Interviewer: The target is alpha-ribazole phosphatase from Hyphomonas.

Target sequence: MALILLRHTQPDITPGICYGRSDISLPGSFTSDAEAVLATLPEFDRIVSSPLTRCRKLAEFVARHHDISVSVETRLQEMDFGKWECCPWSDIPRKELDIWANSFFHARPHGGESVAMLKARSLEALAEWNTPDTTTLVVTHAGVIKMALAKSAAATDHNQTINYGCFEILTEVRTAE

Starting minibinder sequence: MSRRRRRMSEETMEKLKELIRELFERAGSREDKLRLFAFVLFMFDNNDAEELVEFARELARKK

Here is the predicted structure of the unmutated complex.
């Protein structure tokens, strides 16, 4: 049993802008980007996707080439950044960023989700989809993949990067603690 | 086309470095600096993050 944790392709948004749960549109390069992703994927038995357009459209593209249906899993959405959504990071009030920095895992000065809330819902979903004798393609977001790869709640265990259209393979899902 | 075709402007990069520097100036301990480093990595997960990551790493090493 294994999970292939695939990060969506690059969305149509200016670098440096905060977004998570906002449903950002696809760029004109999407089809070309999705073709490149398809060429890299290992074998899998089923597909589950975040409902957001940048994930769902990639999942549907891959599914058409494999004659497999896509399951939608709302717990695989990116972190909800609340009132920070679609705001340049450089414009976010420093006082609010200070609050988050002082309590990285639990603070939610934006009014959205804490890192702890993201971790709890995403790991619960991934554990349910990691069934015996099945390899599942999981089309999701960087935040979810980081939660799945983190070995502890320690901030330094969340430093892995995952590029657009790239994946990580996971055979064991840690429980949220 | 490379995965780096959308690059951050010079102006945006400088604004984000300023943001990071301001956050690190308030750190009082090594643990706080490491937590801030993880925070930066979580915040700036895009193709242009390497320069911001190196900038933050340099700030985390200072005593």
């Amino acid at each position: 049993m294994a999970l292939i944790l695939l990060r969506h392709t690059q969305p149509d948004i200016t670098p440096g802008i905060c977004y998570g749960r906002s449903d950002i549109s696809l760029p004109g390069s999407f089809t070309s980007d999705a073709e490149a992703v398809l060429a890299t994927l290992p074998e899998f038995d089923r597909i589950v996707s975040s409902p957001l357009t940048r994930c769902r459209k990639l999942a549907e593209f891959v599914a058409r080439h494999h004659d497999i249906s896509v399951s939608v899993e709302t717990r695989l959405q990116e972190m909800d950044f609340g009132k920070w959504e679609c705001c340049p990071w450089s414009d976010i009030p420093r006082k609010e960023l200070d609050i988050w920095a002082n309590s990285f895992f639990h603070a939610r000065p934006h009014g959205g989700e804490s890192v702890a809330m993201l971790k709890a819902r995403s790991l619960e979903a991934l554990a349910e989809w990691n069934t015996p004798d099945t390899t599942t393609l999981v089309v999701t977001h960087a935040g979810v993949i980081k939660m799945a790869l983190a070995k502890s709640a320690a901030a330094t265990d969340h430093n892995q990067t995952i590029n657009y259209g790239c994946f990580e393979i996971l055979t064991e899902v840690r429980t949220a603690e | 086309m490379s995965r780096r075709r959308r690059r951050m402007s010079e102006e945006t990069m400088e604004k984000l470095k300023e943001l990071i520097r301001e956050l690190f100036e308030r750190a009082g301990s090594r643990e706080d600096k490491l937590r801030l480093f993880a925070f930066v990595l979580f915040m700036f997960d895009n193709n242009d993050a390497e320069e911001l990551v190196e900038f933050a790493r340099e700030l985390a090493r200072k005593k």

All structures and binding outcomes discussed here are computed predictions, not measurements.

What happens with Leu41→Thr, in the binder's second helix?

Designer: Predicted stability is essentially unchanged, so leucine stays. Both residues rest against the target's Asn159 and hydrogen-bond to its Lys146 through their backbone, a bond that needs no particular side chain.

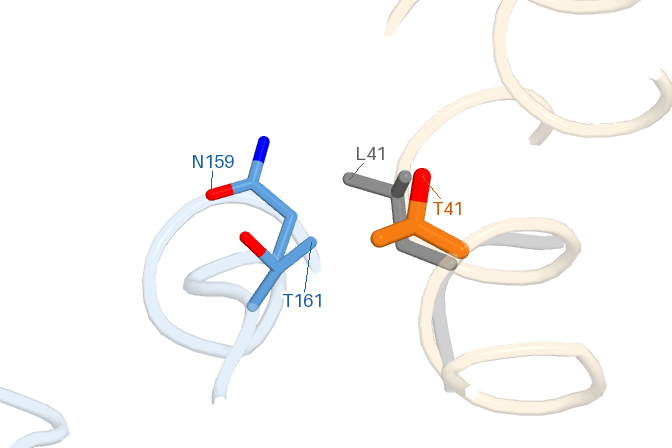
Leu41→Thr, with the old side chain in gray, the new one in orange, and target residues Asn159 and Thr161 in blue. Dashes in these pictures mark polar contacts in a single prediction; the text follows the consensus of the predictions, so the two can differ.

Interviewer: What about Lys15→Ser/Glu22→Asp/Phe42→Tyr/Asn46→Ser, spanning the first two helices and the following loop?

Designer: This is predicted to destabilize the complex greatly, and is dropped. Binder Lys15 originally touches target Ser90, Glu22 pairs with target Arg94, and Phe42 nestles among the target's Met79, Trp100, Phe104, Val115 and Lys146. A hydroxyl may suit that largely nonpolar pocket poorly, but the variant cannot be placed reliably, and no single edit can be blamed.

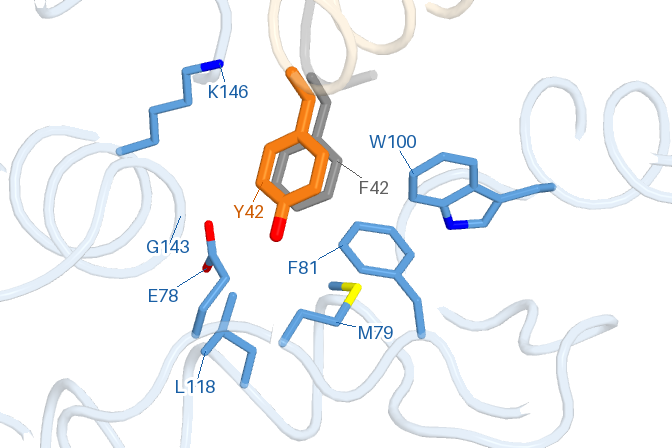
Phe42→Tyr, with target residues including Met79, Trp100 and Lys146.

Interviewer: And Arg7→Glu/Arg35→Met/Leu41→Ile, in the opening loop and second helix?

Designer: The modelled complex is about as stable, so nothing carries forward. Met35 trades arginine's hydrogen bond to the target's Ala101 backbone for packing against its Phe104 and Ala155. Ile41 keeps target Asn159 but loses the bond to Lys146, while binder position 7 only grazes target Pro15 either way. Gains and losses may cancel.

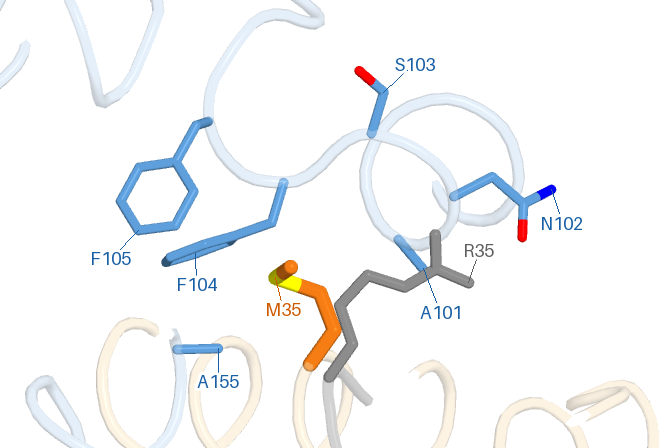
Arg35→Met, with target residues including Ala101, Phe104 and Ala155.

Interviewer: How does Arg3→Met/Glu22→Arg/Leu41→Ala fare?

Designer: It makes little predicted difference, and the starting design stands. Binder position 3, in the opening loop, has no lasting target contact. Arg22 replaces a salt bridge to target Arg94 with packing and a backbone hydrogen bond, bringing like charges together, and binder Leu19 loses touch with that arginine. Ala41 keeps leucine's contacts, suggesting that bulk is unnecessary there.

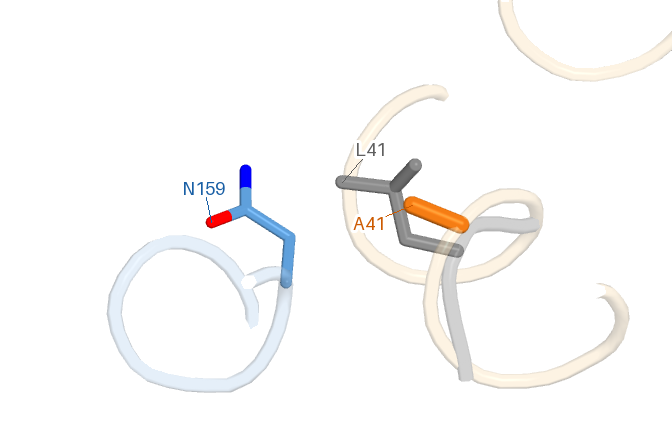
Leu41→Ala beside target Asn159.

Interviewer: What comes of Arg6→Glu/Phe42→Glu/Met43→Tyr/Asn47→Trp, in two loops and the end of the second helix?

Designer: A large destabilization is predicted, so the set is discarded. It removes the arginine that pairs with target Asp12, puts a charge where phenylalanine fills the pocket, and enlarges the residues touching the target's Trp89, Trp100 and Tyr164. Burying a carboxylate is a plausible cost, but there is no dependable bound structure to confirm it.

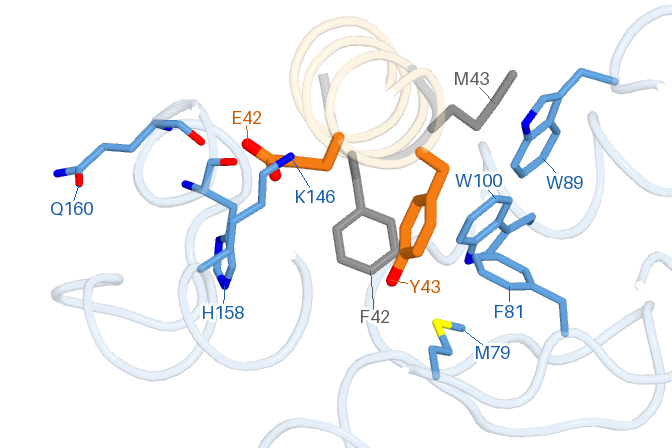
Phe42→Glu/Met43→Tyr laid onto the earlier design's pose, with target residues including Met79, Trp89, Trp100 and Lys146.

Interviewer: What does Leu16→Arg do alone, in the first helix?

Designer: It is predicted to destabilize the complex severely, and leucine is retained. Leucine lies against the target's Trp89 and Ser90. A long, charged side chain may be hard to accommodate there, though how this variant would sit is uncertain.

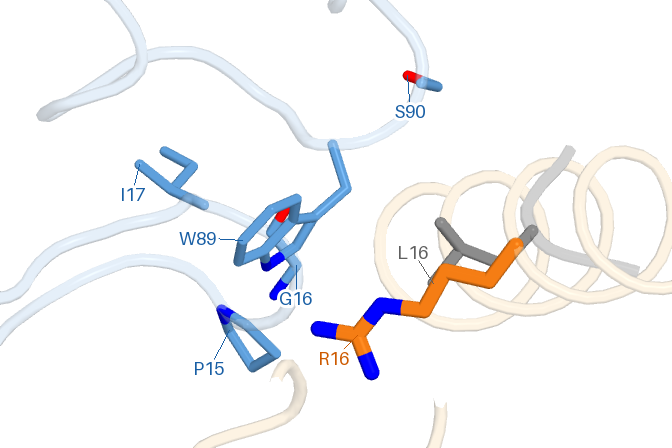
Leu16→Arg, with target residues including Gly16, Trp89 and Ser90.

Interviewer: And Met8→Arg, in the opening loop?

Designer: That is predicted to destabilize the complex, so it is set aside. Methionine covers the target's Pro15, whose nonpolar ring probably makes a poorer partner for a charged group. The variant has no trustworthy placement to show new contacts.

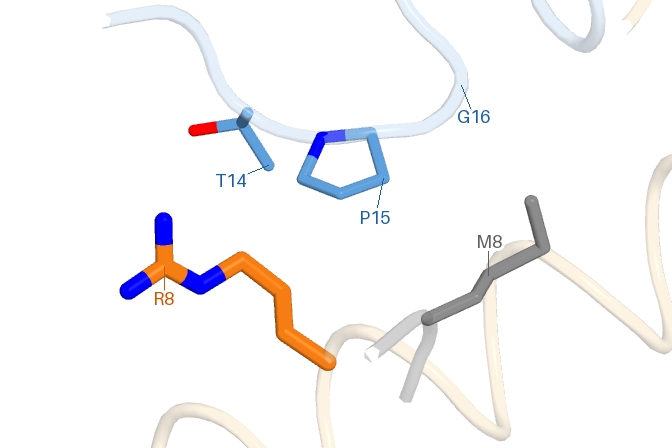
Met8→Arg laid onto the earlier design's pose, with target Thr14, Pro15 and Gly16.

Interviewer: In the same loop, what about Arg5→Tyr?

Designer: It is predicted to stabilize the complex and gives the best design so far. Arginine hydrogen-bonds to target Ser29, whereas tyrosine lies against the target's Gln10, Asp33 and Tyr164. Binder Arg4 also gains a salt bridge to target Asp33, and binder Arg6 a backbone hydrogen bond to target Gln10. The broad ring may help seat the whole loop.

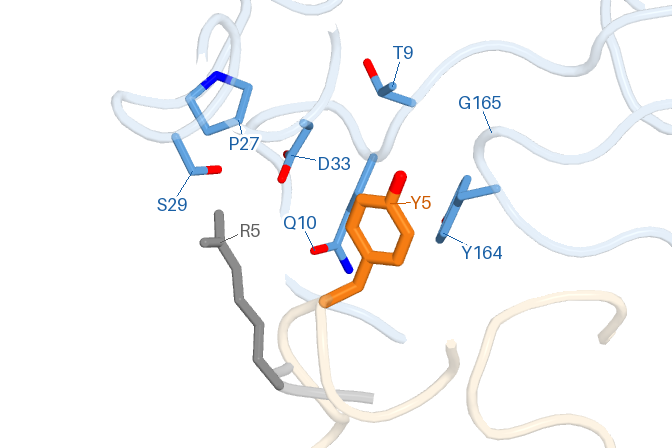
Arg5→Tyr, with target residues including Gln10, Ser29, Asp33 and Tyr164.

Interviewer: How does Tyr5→His compare?

Designer: The prediction is a destabilized complex, so tyrosine stays. Histidine touches target Gln10 but loses Asp33 and Tyr164. Its smaller, more polar ring apparently cannot cover the same surface.

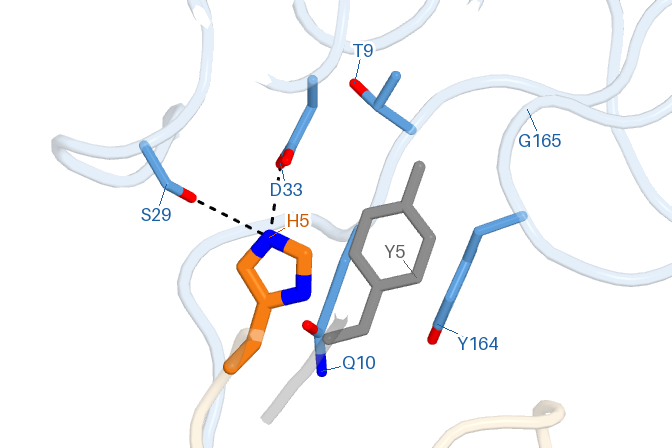
Tyr5→His, with target residues including Gln10, Asp33 and Tyr164.

Interviewer: What follows from Glu22→Trp, in the first helix?

Designer: Computed stability holds level, and the edit is not adopted. The salt bridge to target Arg94 gives way to packing against the target's Arg94 and Asp98. Together with the earlier arginine variant, this suggests that the bridge is replaceable.

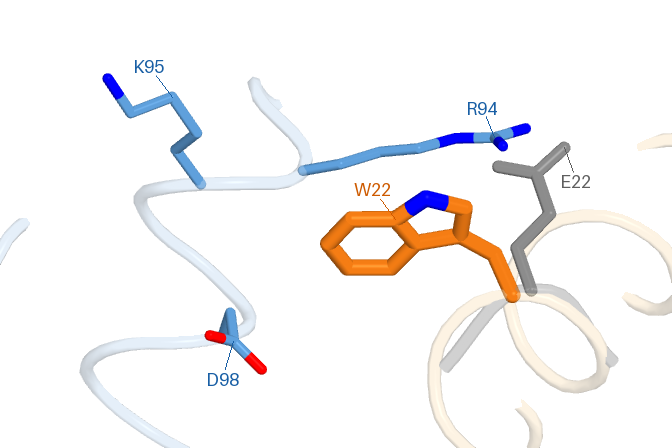
Glu22→Trp, with target Arg94, Lys95 and Asp98.

Interviewer: And Arg6→Asn/Leu16→His/Leu19→Glu, across the opening loop and first helix?

Designer: Together they are predicted to destabilize the complex sharply, and none is kept. Asparagine cannot reproduce arginine's salt bridge to target Asp12. Polar groups also replace the leucines at 16, against target Trp89 and Ser90, and at 19, against target Arg94 and Leu97. Losing both leucines may be costly, but the bound arrangement is unresolved and the effects cannot be separated.

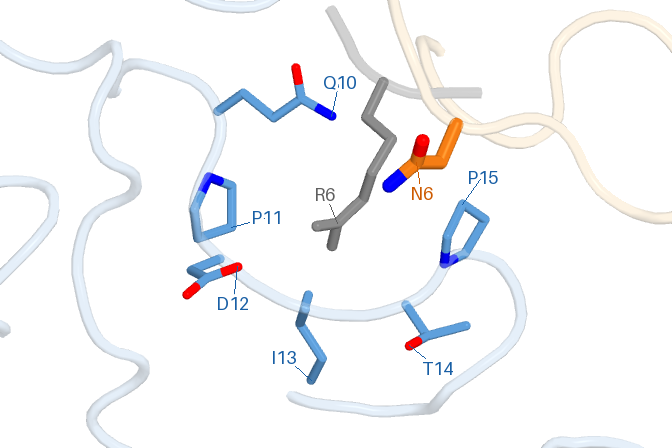
Arg6→Asn, with target residues including Gln10, Asp12 and Ile13.

Interviewer: What about Leu34→Glu/Phe39→Ile/Phe55→Leu, in the second and third helices?

Designer: This round is predicted to stabilize the complex, and all three edits carry forward. Glu34 rests on target Thr156, which leucine only brushes. Ile39 keeps the target's Trp100 and Ala101 and adds Phe104, while binder position 55 makes no persistent target contact. Binder Arg35 gains target Phe104 and Ala155, and binder Phe37 gains target Asn159, although Leu41 loses its bond to target Lys146. The second helix may fit more snugly, with no one edit clearly responsible.

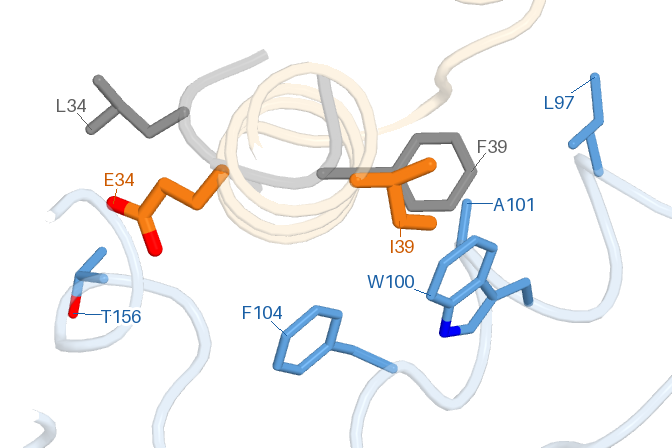
Leu34→Glu/Phe39→Ile, with target residues including Trp100, Ala101, Phe104 and Thr156.

Interviewer: On the second helix again, what does Arg35→Asn do?

Designer: It is expected to stabilize the complex, and joins the best design so far. Asparagine stays against the target's Ala101 and Phe104 and adds a hydrogen bond to the Ala101 backbone, with less contact at Ala155. A short amide may suit this close approach. Elsewhere, binder Leu19 gains target Trp89 and binder Met43 gains target Leu97, while the binder's Lys15 and Phe42 lose target Ser90 and Lys146, respectively.

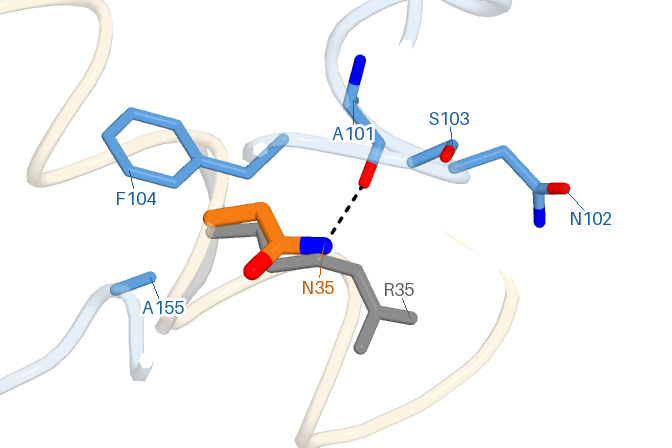
Arg35→Asn, with target residues including Ala101, Phe104 and Ala155.

Interviewer: How does Arg6→Lys/Leu16→Asn/Leu41→Thr/Asp48→Glu turn out?

Designer: The combination is predicted to stabilize the complex and is kept whole. In the loop after the second helix, Asp48 hardly reaches target Pro15. The longer Glu48 lies against the target's Pro15 and Tyr164 and hydrogen-bonds to its Gln10 and Tyr164. Thr41 keeps leucine's packing and adds hydrogen bonds to target Lys146 and the His158 backbone. Binder Asp45 switches its salt bridge from target Lys146 to target Arg7.

Meanwhile, Lys6 gives up the bridge to target Asp12, and Asn16 only skims target Trp89 and Ser90, so leucine is not essential there. The new hydrogen bonds may outweigh these losses, but Thr41 alone was neutral in the starting design, and the credit stays with the group.

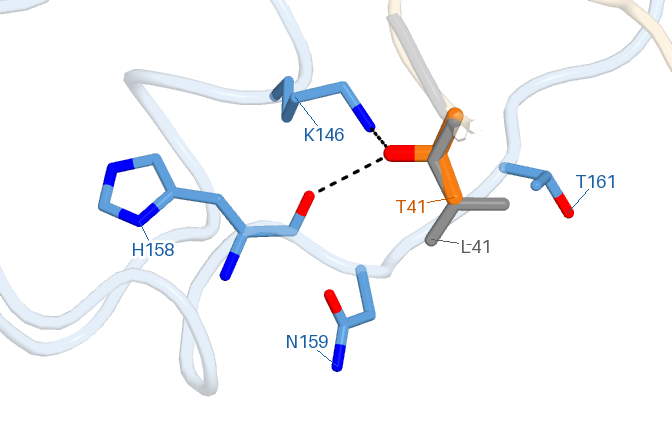
Leu41→Thr, with target Lys146, His158, Asn159 and Thr161.

Interviewer: What about Glu34→Asp, in the second helix?

Designer: It is predicted neither to stabilize nor to destabilize the complex appreciably, so glutamate remains. Both acids touch target Thr156, and their difference in length seems unimportant.

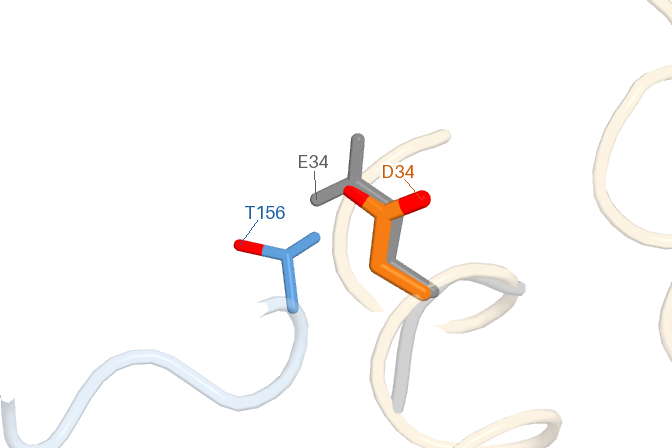
Glu34→Asp beside target Thr156.

Interviewer: And Phe37→Tyr, a turn farther along?

Designer: Predicted stability is much the same, and phenylalanine stays. Either ring leans on target Asn159, and the hydroxyl finds no new partner.

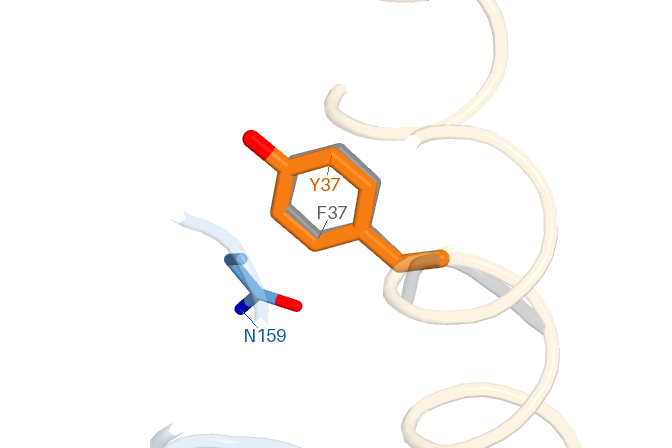
Phe37→Tyr beside target Asn159.

Interviewer: What happens with Tyr5→Glu/Leu23→Ile/Leu36→Met/Phe44→Tyr, in two loops and the first two helices?

Designer: They are predicted to destabilize the complex and are left out. Glu5 keeps target Gln10 but loses Asp33 and Tyr164, and Ile23 draws away from target Leu97. Met36 and Tyr44 preserve contact with target Ala101 and Trp89, respectively. Despite added packing at target Arg94, the binder's Ala38, Met43 and Asn46 lose the target's His158, Leu97 and Thr161. The loss at position 5 resembles that with histidine, making it a likely contributor, though it is not isolated here.

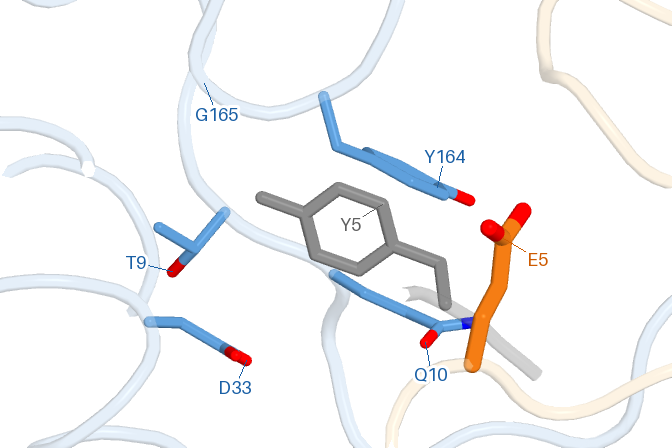
Tyr5→Glu, with target residues including Gln10, Asp33 and Tyr164.

Interviewer: And Lys6→Arg/Met8→Ile/Arg26→Asp/Asn47→Asp, in the loops and first helix?

Designer: This set is predicted to destabilize the complex, so the best design so far is unchanged. Arg6 regains the bridge to target Asp12, and Ile8 still covers target Pro15. Asp26 pairs with target Arg94 where arginine paired with Asp98. Asp47 hydrogen-bonds to target Asn163 but loses Tyr164. The same contacts of binder Ala38, Met43 and Asn46 disappear as in the previous round. With gains and losses so mixed, the contacts do not settle the cause.

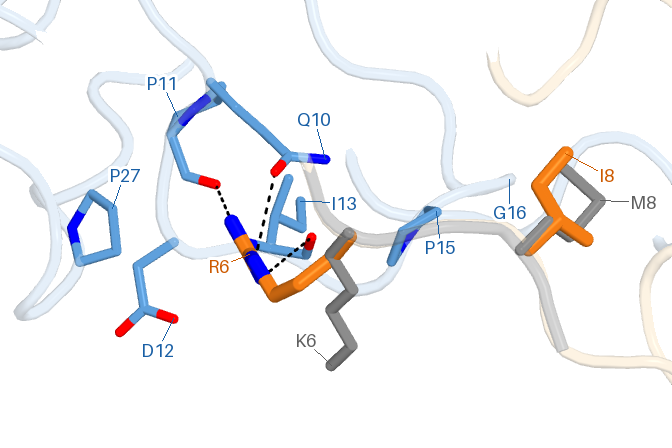
Lys6→Arg/Met8→Ile, with target residues including Gln10, Asp12 and Pro15.

Interviewer: Which design comes out best overall?

Designer: The one carrying Arg5→Tyr/Arg6→Lys/Leu16→Asn/Leu34→Glu/Arg35→Asn/Phe39→Ile/Leu41→Thr/Asp48→Glu/Phe55→Leu. Its complex is predicted to be far more stable than the starting one, and its interface is modelled with confidence.

Final sequence: MSRRYKRMSEETMEKNKELIRELFERAGSREDKENLFAIVTFMFDNNEAEELVELARELARKK

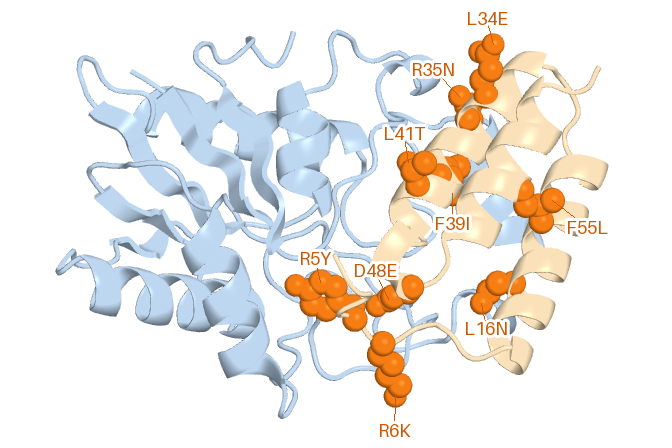
The whole final complex, with the target in pale blue, the binder in pale orange, and side chains that differ from the start as orange spheres.

Interviewer: What does this target want from a binder?

Designer: From single edits, the predictions favor tyrosine at binder position 5, spanning target Gln10, Asp33 and Tyr164, and asparagine at 35, bonding to the target's Ala101 backbone. They also prefer methionine to arginine at 8, over target Pro15.

Less directly, they favor a nonpolar core of binder Leu19, Ile39, Phe42 and Met43 against the target's Trp89, Leu97, Trp100 and Phe104. Around it belong polar groups that reach their partners: binder Thr41 to target Lys146, Asp45 to target Arg7, and Asn47 and Glu48 to target Tyr164. Binder positions 22, 34 and 37 allow some variation.

The predictions argue against arginine at binder position 8 or 16 and histidine at 5. From grouped edits only, they also suggest avoiding glutamate at 5 or 19, and a hydroxyl or charge at 42.